User: The target is a transposase of the IS116/IS110/IS902 family, from Actinomycetes.

Target sequence: MLQATRITLGLLAHRIGRLSEQIRDVDARLARLVDCHAPQLLDVVGIGPDTAVALLITVGDNPERLDSEASFAALCGVSPVERSSGRRQFRRLNRGGDRQANAALHRIVFTRLRVDPRTQGYYERRIKEGKTRREIVRCLKRYAAREVFHLVKQLQPGPRS

Starting minibinder: SEAEPEELVEELDALAEELNQRTKDAVEKAGDEKNRKKIIRQTRRLIRRLERAKRKAQRLVKSYPAMGDVFISYAEDLLEDANILVDILQ

Backbone model:
């Protein structure tokens, strides 16, 4: 248990280290990288360059998690059901980029609630229907994760030639 | 006056990055008991800061109900991870 946890933490720290290592004028470089590699992410309401880069790093570090929406949602920490078990606790820690992807989804939902009338209307309606605020936020994060999944899935190299 | 939503987002983002650093430190240094205990203390301090940020988000709900809910969810996700890290290291 502790040994496997240390290996898992090592993978996460290595990925985080690569991202955070010696970057000072990051914003302009991030915007250019996103524009070159995945410009369609910037078309999504609520996704700016910082958010797009966080998502792309998560995807690049976890390409196997793009096999399904459910696997991607779990990677981002928005799975509708998280069963308490040793293997699931271990997988939560072993998911590279998970914390950054979840943070990215929070920023997307925050921005959408601020500027997007469809999201504002959804929130108000669900409150009137008696849904809890936490449930509504989790649903909005899952919706954003689904949109991101379909866009980043398109970035995987196709099986041609 | 109350904290602005953008200031709280920046605060939570900074706390998330500190938790990332504590996770990295644990991987590199937790084999040594002295370092492990240090990381636990640092993570517990981070937990207290996250709890304060959550209380700020709860107050923000009065002025910005939907955005306050997002910040509460964000802080709670980080708290869950920080508590798991402490549990693993103990």

Every structure and effect on binding here is computed from a model's assessment of the interface, not measured. How does the binder mutation K24->W fare?

Model: It ranks lower than the starting design, which remains the parent sequence. K24, on binder helix 1, has no consistent target contact, and with tryptophan the binder cannot be placed reliably. The contacts don't explain the drop.

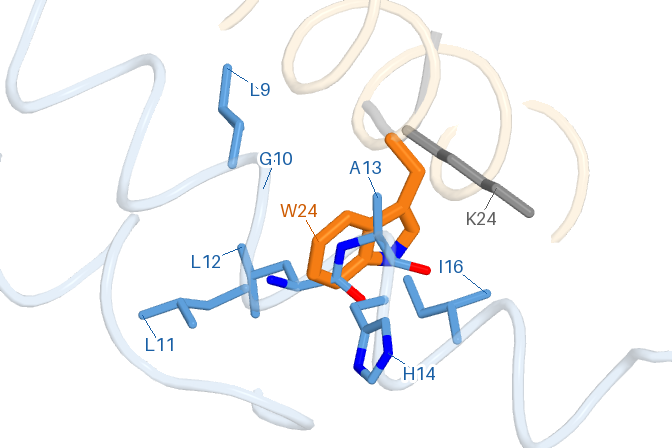
K24->W is overlaid on the parent's pose, with the old side chain gray, the new one orange and target residues, including L9, A13 and I16, blue. These views use one predicted model apiece and draw its polar contacts as dashes; some don't hold up in repeat predictions, and the text doesn't count them.

User: What about E6->Y?

Model: This design ranks far lower. E6, on helix 1, forms a salt bridge with target R114, while the tyrosine variant has no dependable predicted placement. Losing the negative charge opposite that arginine is a likely cause.

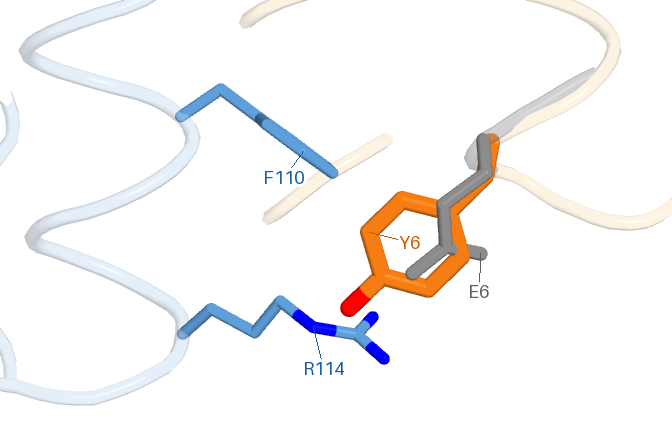
E6->Y is superimposed on the parent's pose beside target F110 and R114.

User: How does D81->Y compare?

Model: It ranks lower. D81, on helix 3, pairs with target R92 and R99, though it also lies near the like-charged target D98. Tyrosine leaves the complex uncertain. Giving up the salt bridges probably outweighs any relief from repulsion.

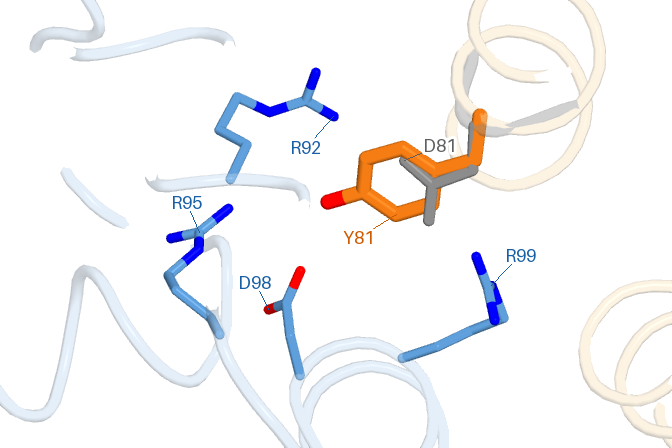
D81->Y is laid onto the parent's pose with target R92, R95, D98 and R99.

User: And N20->F?

Model: The design ranks below the parent sequence. N20, on helix 1, rests against target R99 and hydrogen-bonds to it. A phenylalanine side chain cannot make that bond, which may be why no clear binding arrangement emerges.

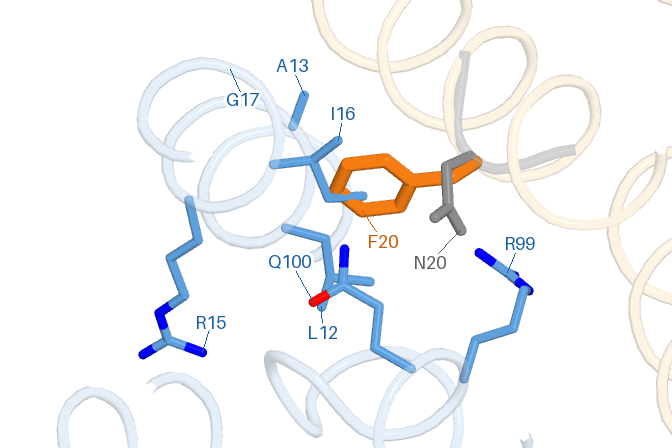
N20->F is overlaid on the parent's pose near target I16, R99 and Q100.

User: What happens with D77->E?

Model: It ranks higher and becomes the parent sequence. On helix 3, D77 hydrogen-bonds to target N102 and H106 and forms a salt bridge with target K141. E77 keeps the N102 and K141 interactions but drops the bond to H106.

Elsewhere, binder D69, I72 and L85 gain packing against target Y123, R133 and L93, respectively, while binder D81 loses its bridge to target R92. The longer acid may let the helix settle differently while preserving the charge pair.

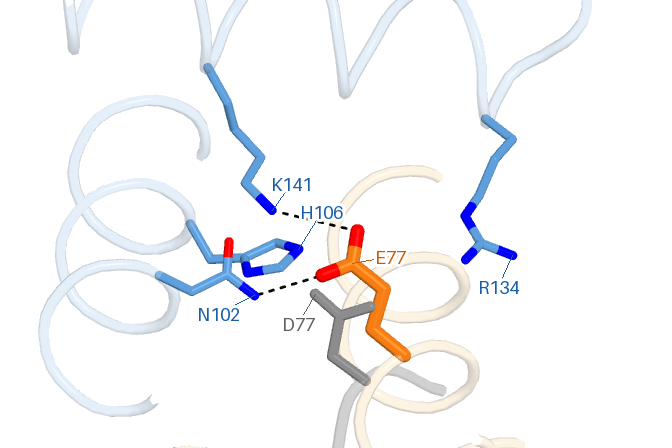
D77->E is shown with target N102, H106, R134 and K141.

User: What does V9->F do?

Model: This design ranks far higher, so F9 joins E77 in the parent sequence. V9, on helix 1, touches target R107 and F110, and phenylalanine keeps those contacts while reaching target H106. The broad ring plausibly fills this patch better, offering a flat face to its aromatic and arginine neighbours.

Binder E6 also gains a salt bridge to target R107, and binder V70 meets target V109, although binder T23 loses its contacts with target L93 and R99.

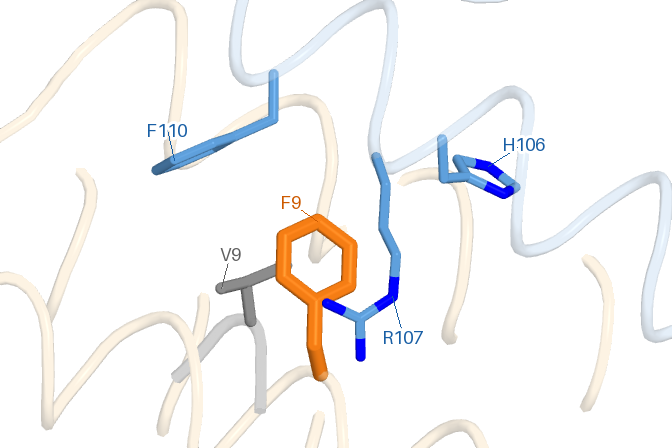
V9->F is shown beside target H106, R107 and F110.

User: Where does E80->Y land?

Model: It ranks far lower. E80, on helix 3, makes a salt bridge with target R134, and with tyrosine the model cannot position the binder with confidence. A bulky, neutral ring seems a poor substitute for that charge pair.

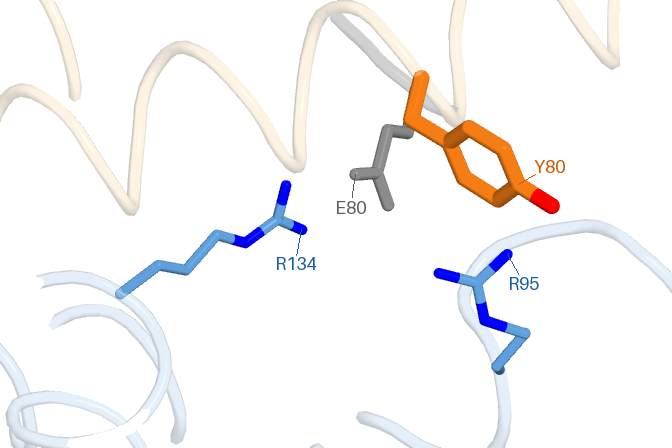
E80->Y is superimposed on the parent's pose with target R95 and R134.

User: How about M67->Q?

Model: Glutamine ranks much lower. M67, on helix 3, nestles against target F110, L113 and R114, whereas the variant's placement is unresolved. Glutamine is similar in length, so its polar amide probably suits this largely greasy surface poorly.

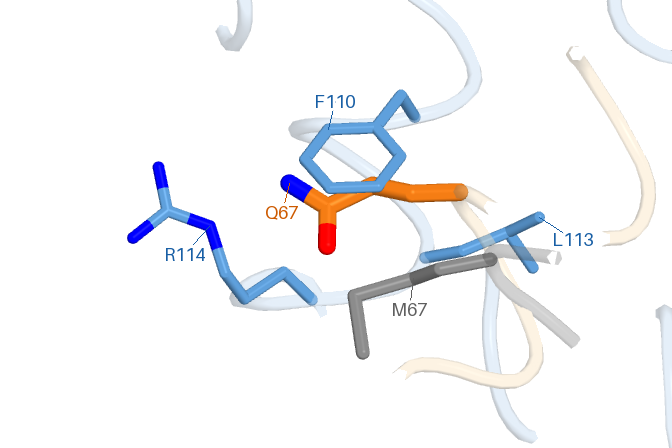
M67->Q is laid onto the parent's pose beside target F110, L113 and R114.

User: What is the result for Y74->L?

Model: The design ranks far below the parent sequence. Y74, on helix 3, lies against target A103 and H106, with a backbone hydrogen bond to H106. Leucine yields no trustworthy arrangement. Since it could in principle keep a backbone bond, the missing reach and flat shape of the ring are the likelier problem.

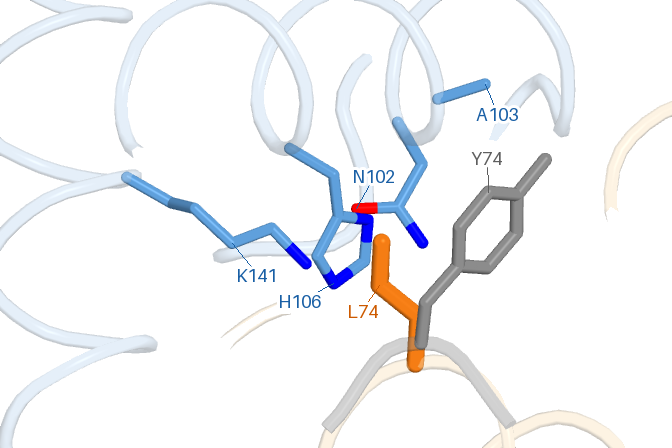
Y74->L is overlaid on the parent's pose with target N102, A103, H106 and K141.

User: And V27->W?

Model: It ranks far lower. V27, on helix 1, contacts target F90, but W27 meets target R6 instead and the binder shifts. Binder I84 loses target R92 and L93, and binder I88 loses target Q89. Tryptophan may be too large to fit the original arrangement.

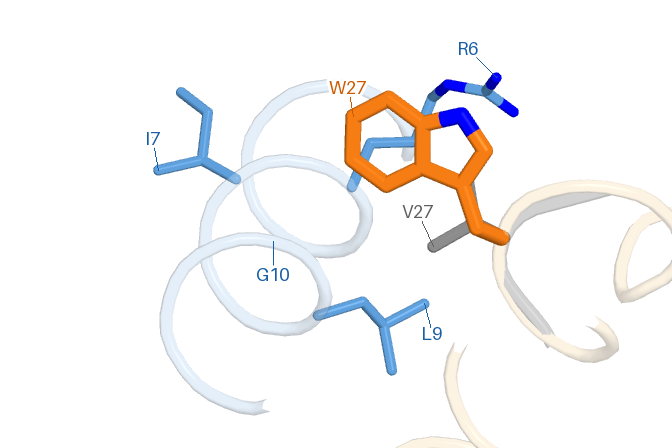
V27->W is shown near target R6, I7, L9 and G10, with the old binder laid onto the new pose.

User: How does F71->L fare?

Model: Leucine ranks higher and is carried forward with F9 and E77. This helix 3 position touches target F110 both before and after. Binder E2, T23 and L78 gain packing against target R114, L93 and R99, respectively, while binder N20 loses its packing against R99. With binder F9 also against F110, a smaller hydrophobic side chain may ease crowding.

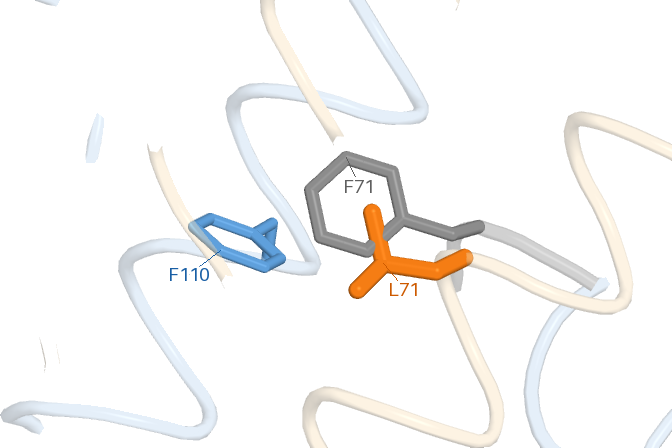
F71->L is shown against target F110.

User: What about D69->L?

Model: That design ranks far lower. D69, on helix 3, sits against target Y123 and R133, hydrogen-bonding to the tyrosine and forming a salt bridge with the arginine. Leucine can make neither polar interaction, which probably explains why the predicted complex becomes unreliable.

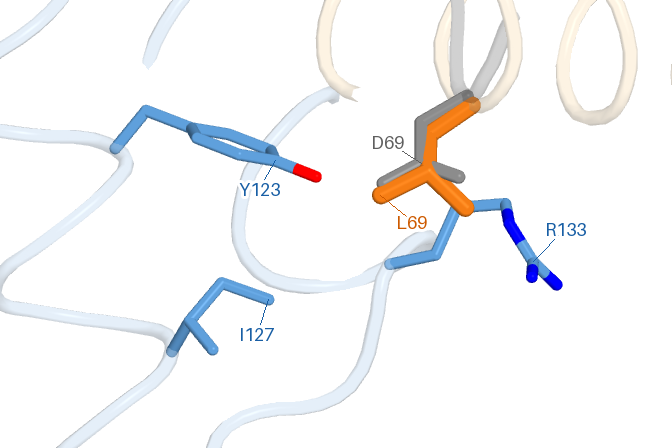
D69->L is superimposed on the parent's pose with target Y123, I127 and R133.

User: And D69->E at the same position?

Model: It ranks about level, so the parent sequence keeps D69. Glutamate retains the salt bridge to target R133, gives up target Y123 and touches target R134 and V137. Binder S73 loses its contact with V137, and binder E80 its bridge to R134. The tie suggests that charge matters more here than the particular bond to Y123.

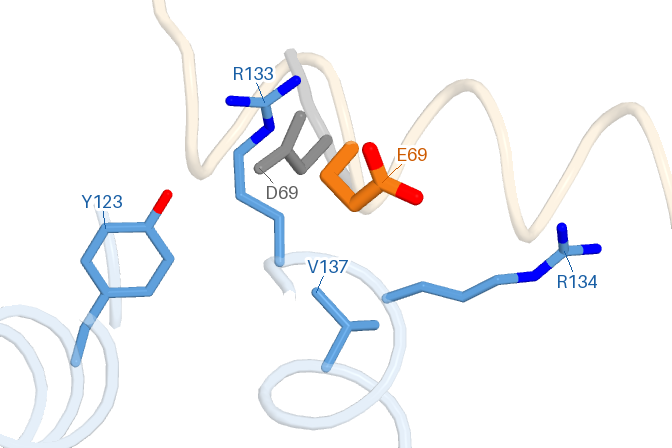
D69->E is shown with target Y123, R133, R134 and V137.

User: What does D81->Q do?

Model: It ranks much lower. In the current parent sequence, D81 touches target L93 and N94, hydrogen-bonds to the N94 backbone and pairs with target R99. Glutamine leaves the binder's position in doubt. It can still form hydrogen bonds, so this result, like the earlier tyrosine, points to a need for negative charge, a short side chain, or both.

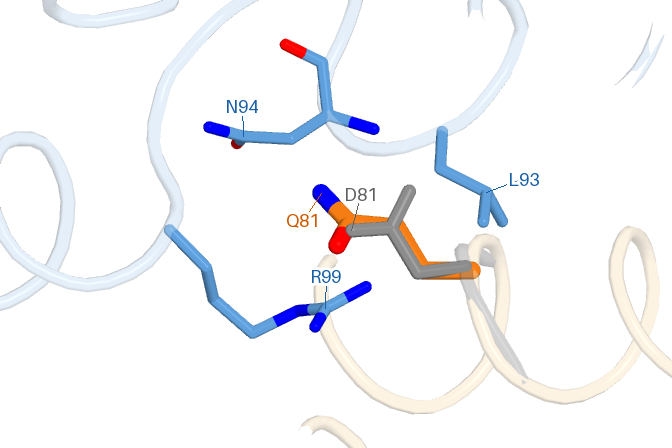
D81->Q is laid onto the parent's pose beside target L93, N94 and R99.

User: How does I88->V compare?

Model: The ranking is essentially unchanged, and I88 stays. Near the end of helix 3, isoleucine contacts target Q89 and F90. Valine keeps F90, loses Q89 and adds a backbone hydrogen bond to target R87. The smaller branched side chain appears sufficient.

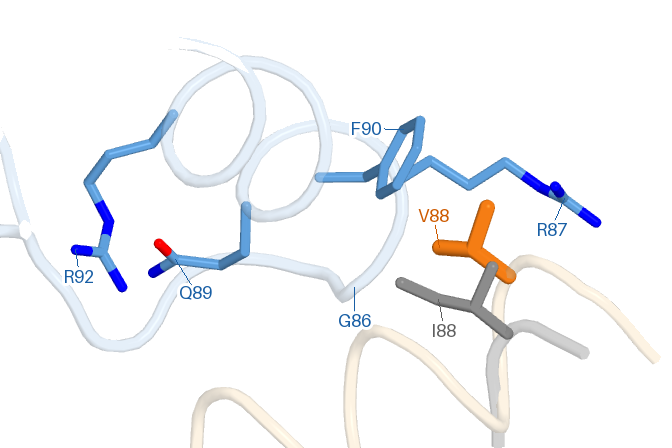
I88->V is shown near target R87, Q89, F90 and R92.

User: What happens with D69->V?

Model: This design ranks far lower. Valine cannot reproduce the aspartate's hydrogen bond to target Y123 or its salt bridge to target R133, and no convincing placement results. With leucine also dropping and glutamate holding level, lost charge is a likelier cause than size.

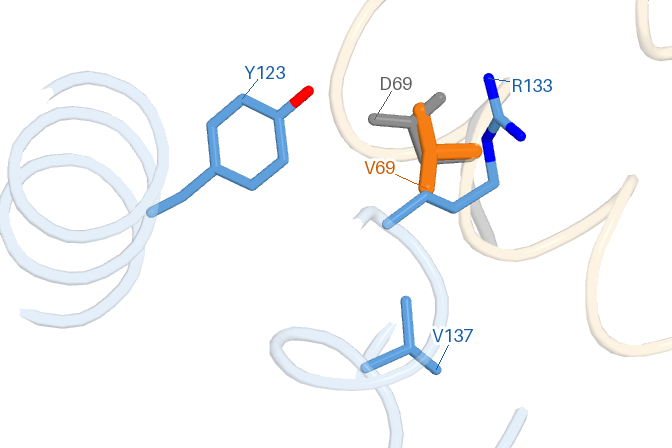
D69->V is overlaid on the parent's pose with target Y123, R133 and V137.

User: Where does E76->D land?

Model: It ranks about the same, leaving the parent sequence as it is. E76, on helix 3, forms a salt bridge with target R134, while the shorter aspartate makes no lasting target contact. That bridge seems dispensable, perhaps because binder E80 also pairs with R134.

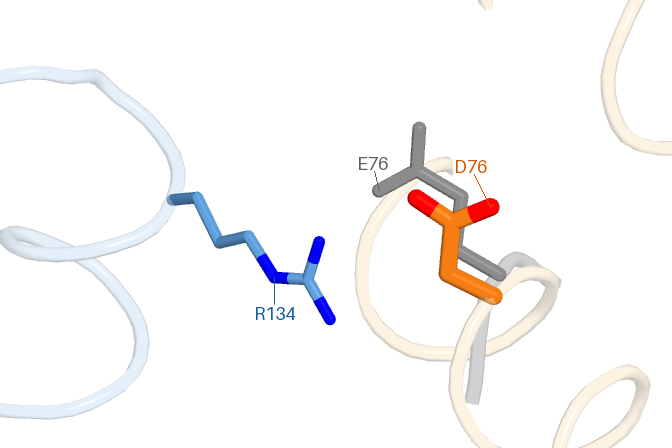
E76->D is shown with target R134.

User: How about L71->I?

Model: The design ranks on a par with the parent sequence, which keeps L71. Both side chains lean on target F110, suggesting that this spot accepts either branching pattern in a medium-sized hydrophobic residue.

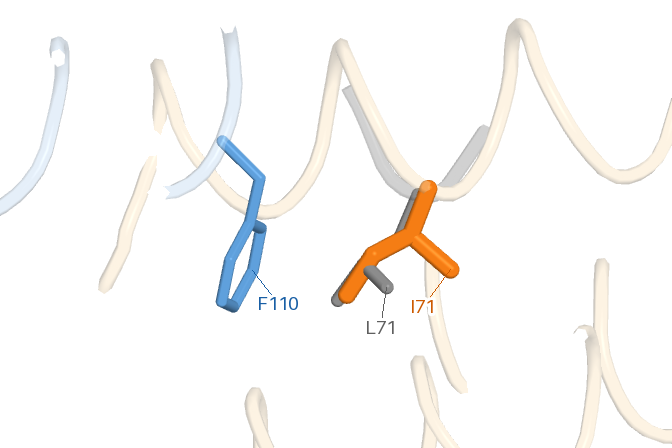
L71->I is shown beside target F110.

User: Which design is best overall?

Model: The one carrying V9->F, F71->L and D77->E. It ranks far higher than the start, and its interface is predicted with confidence.

Its sequence is: SEAEPEELFEELDALAEELNQRTKDAVEKAGDEKNRKKIIRQTRRLIRRLERAKRKAQRLVKSYPAMGDVLISYAEELLEDANILVDILQ

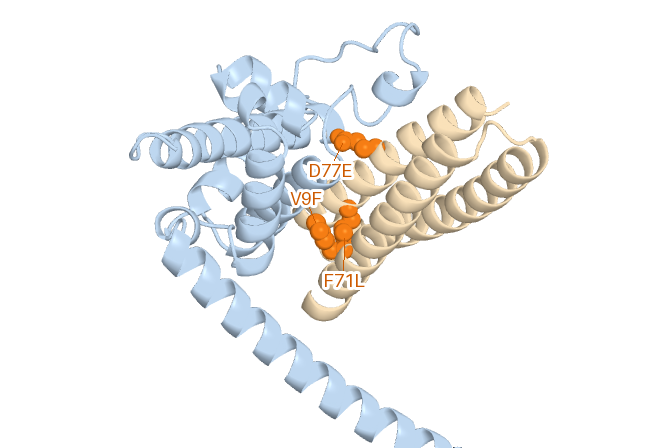
The whole final complex shows the target in pale blue and the binder in pale orange, with side chains that differ from the start as orange spheres.

User: What does this target want from a binder?

Model: The predictions favor binder helices 1 and 3 presenting a fitted hydrophobic patch, along with acids that meet the target's basic residues. Around target H106 and F110, they favor aromatic rings at binder positions 9 and 74, methionine over glutamine at 67, and leucine or isoleucine at 71. Near target F90, modest branched side chains suit the binder: valine at 27, and isoleucine or valine at 88.

The favored binder acids are E6 near target R107 and R114, aspartate or glutamate at 69 for target R133, glutamate over aspartate at 77 for target N102 and K141, E80 for target R134, and D81 for target R99 and the N94 backbone. Binder position 76 accepts either acid.

The predictions argue against neutral replacements for the binder's acids at 6, 69, 80 and 81, and against large aromatics at 20, 24 and 27. Added bulk is favored where it extends an existing contact, as at binder position 9, and disfavored where it displaces a charge pair or shifts the binder.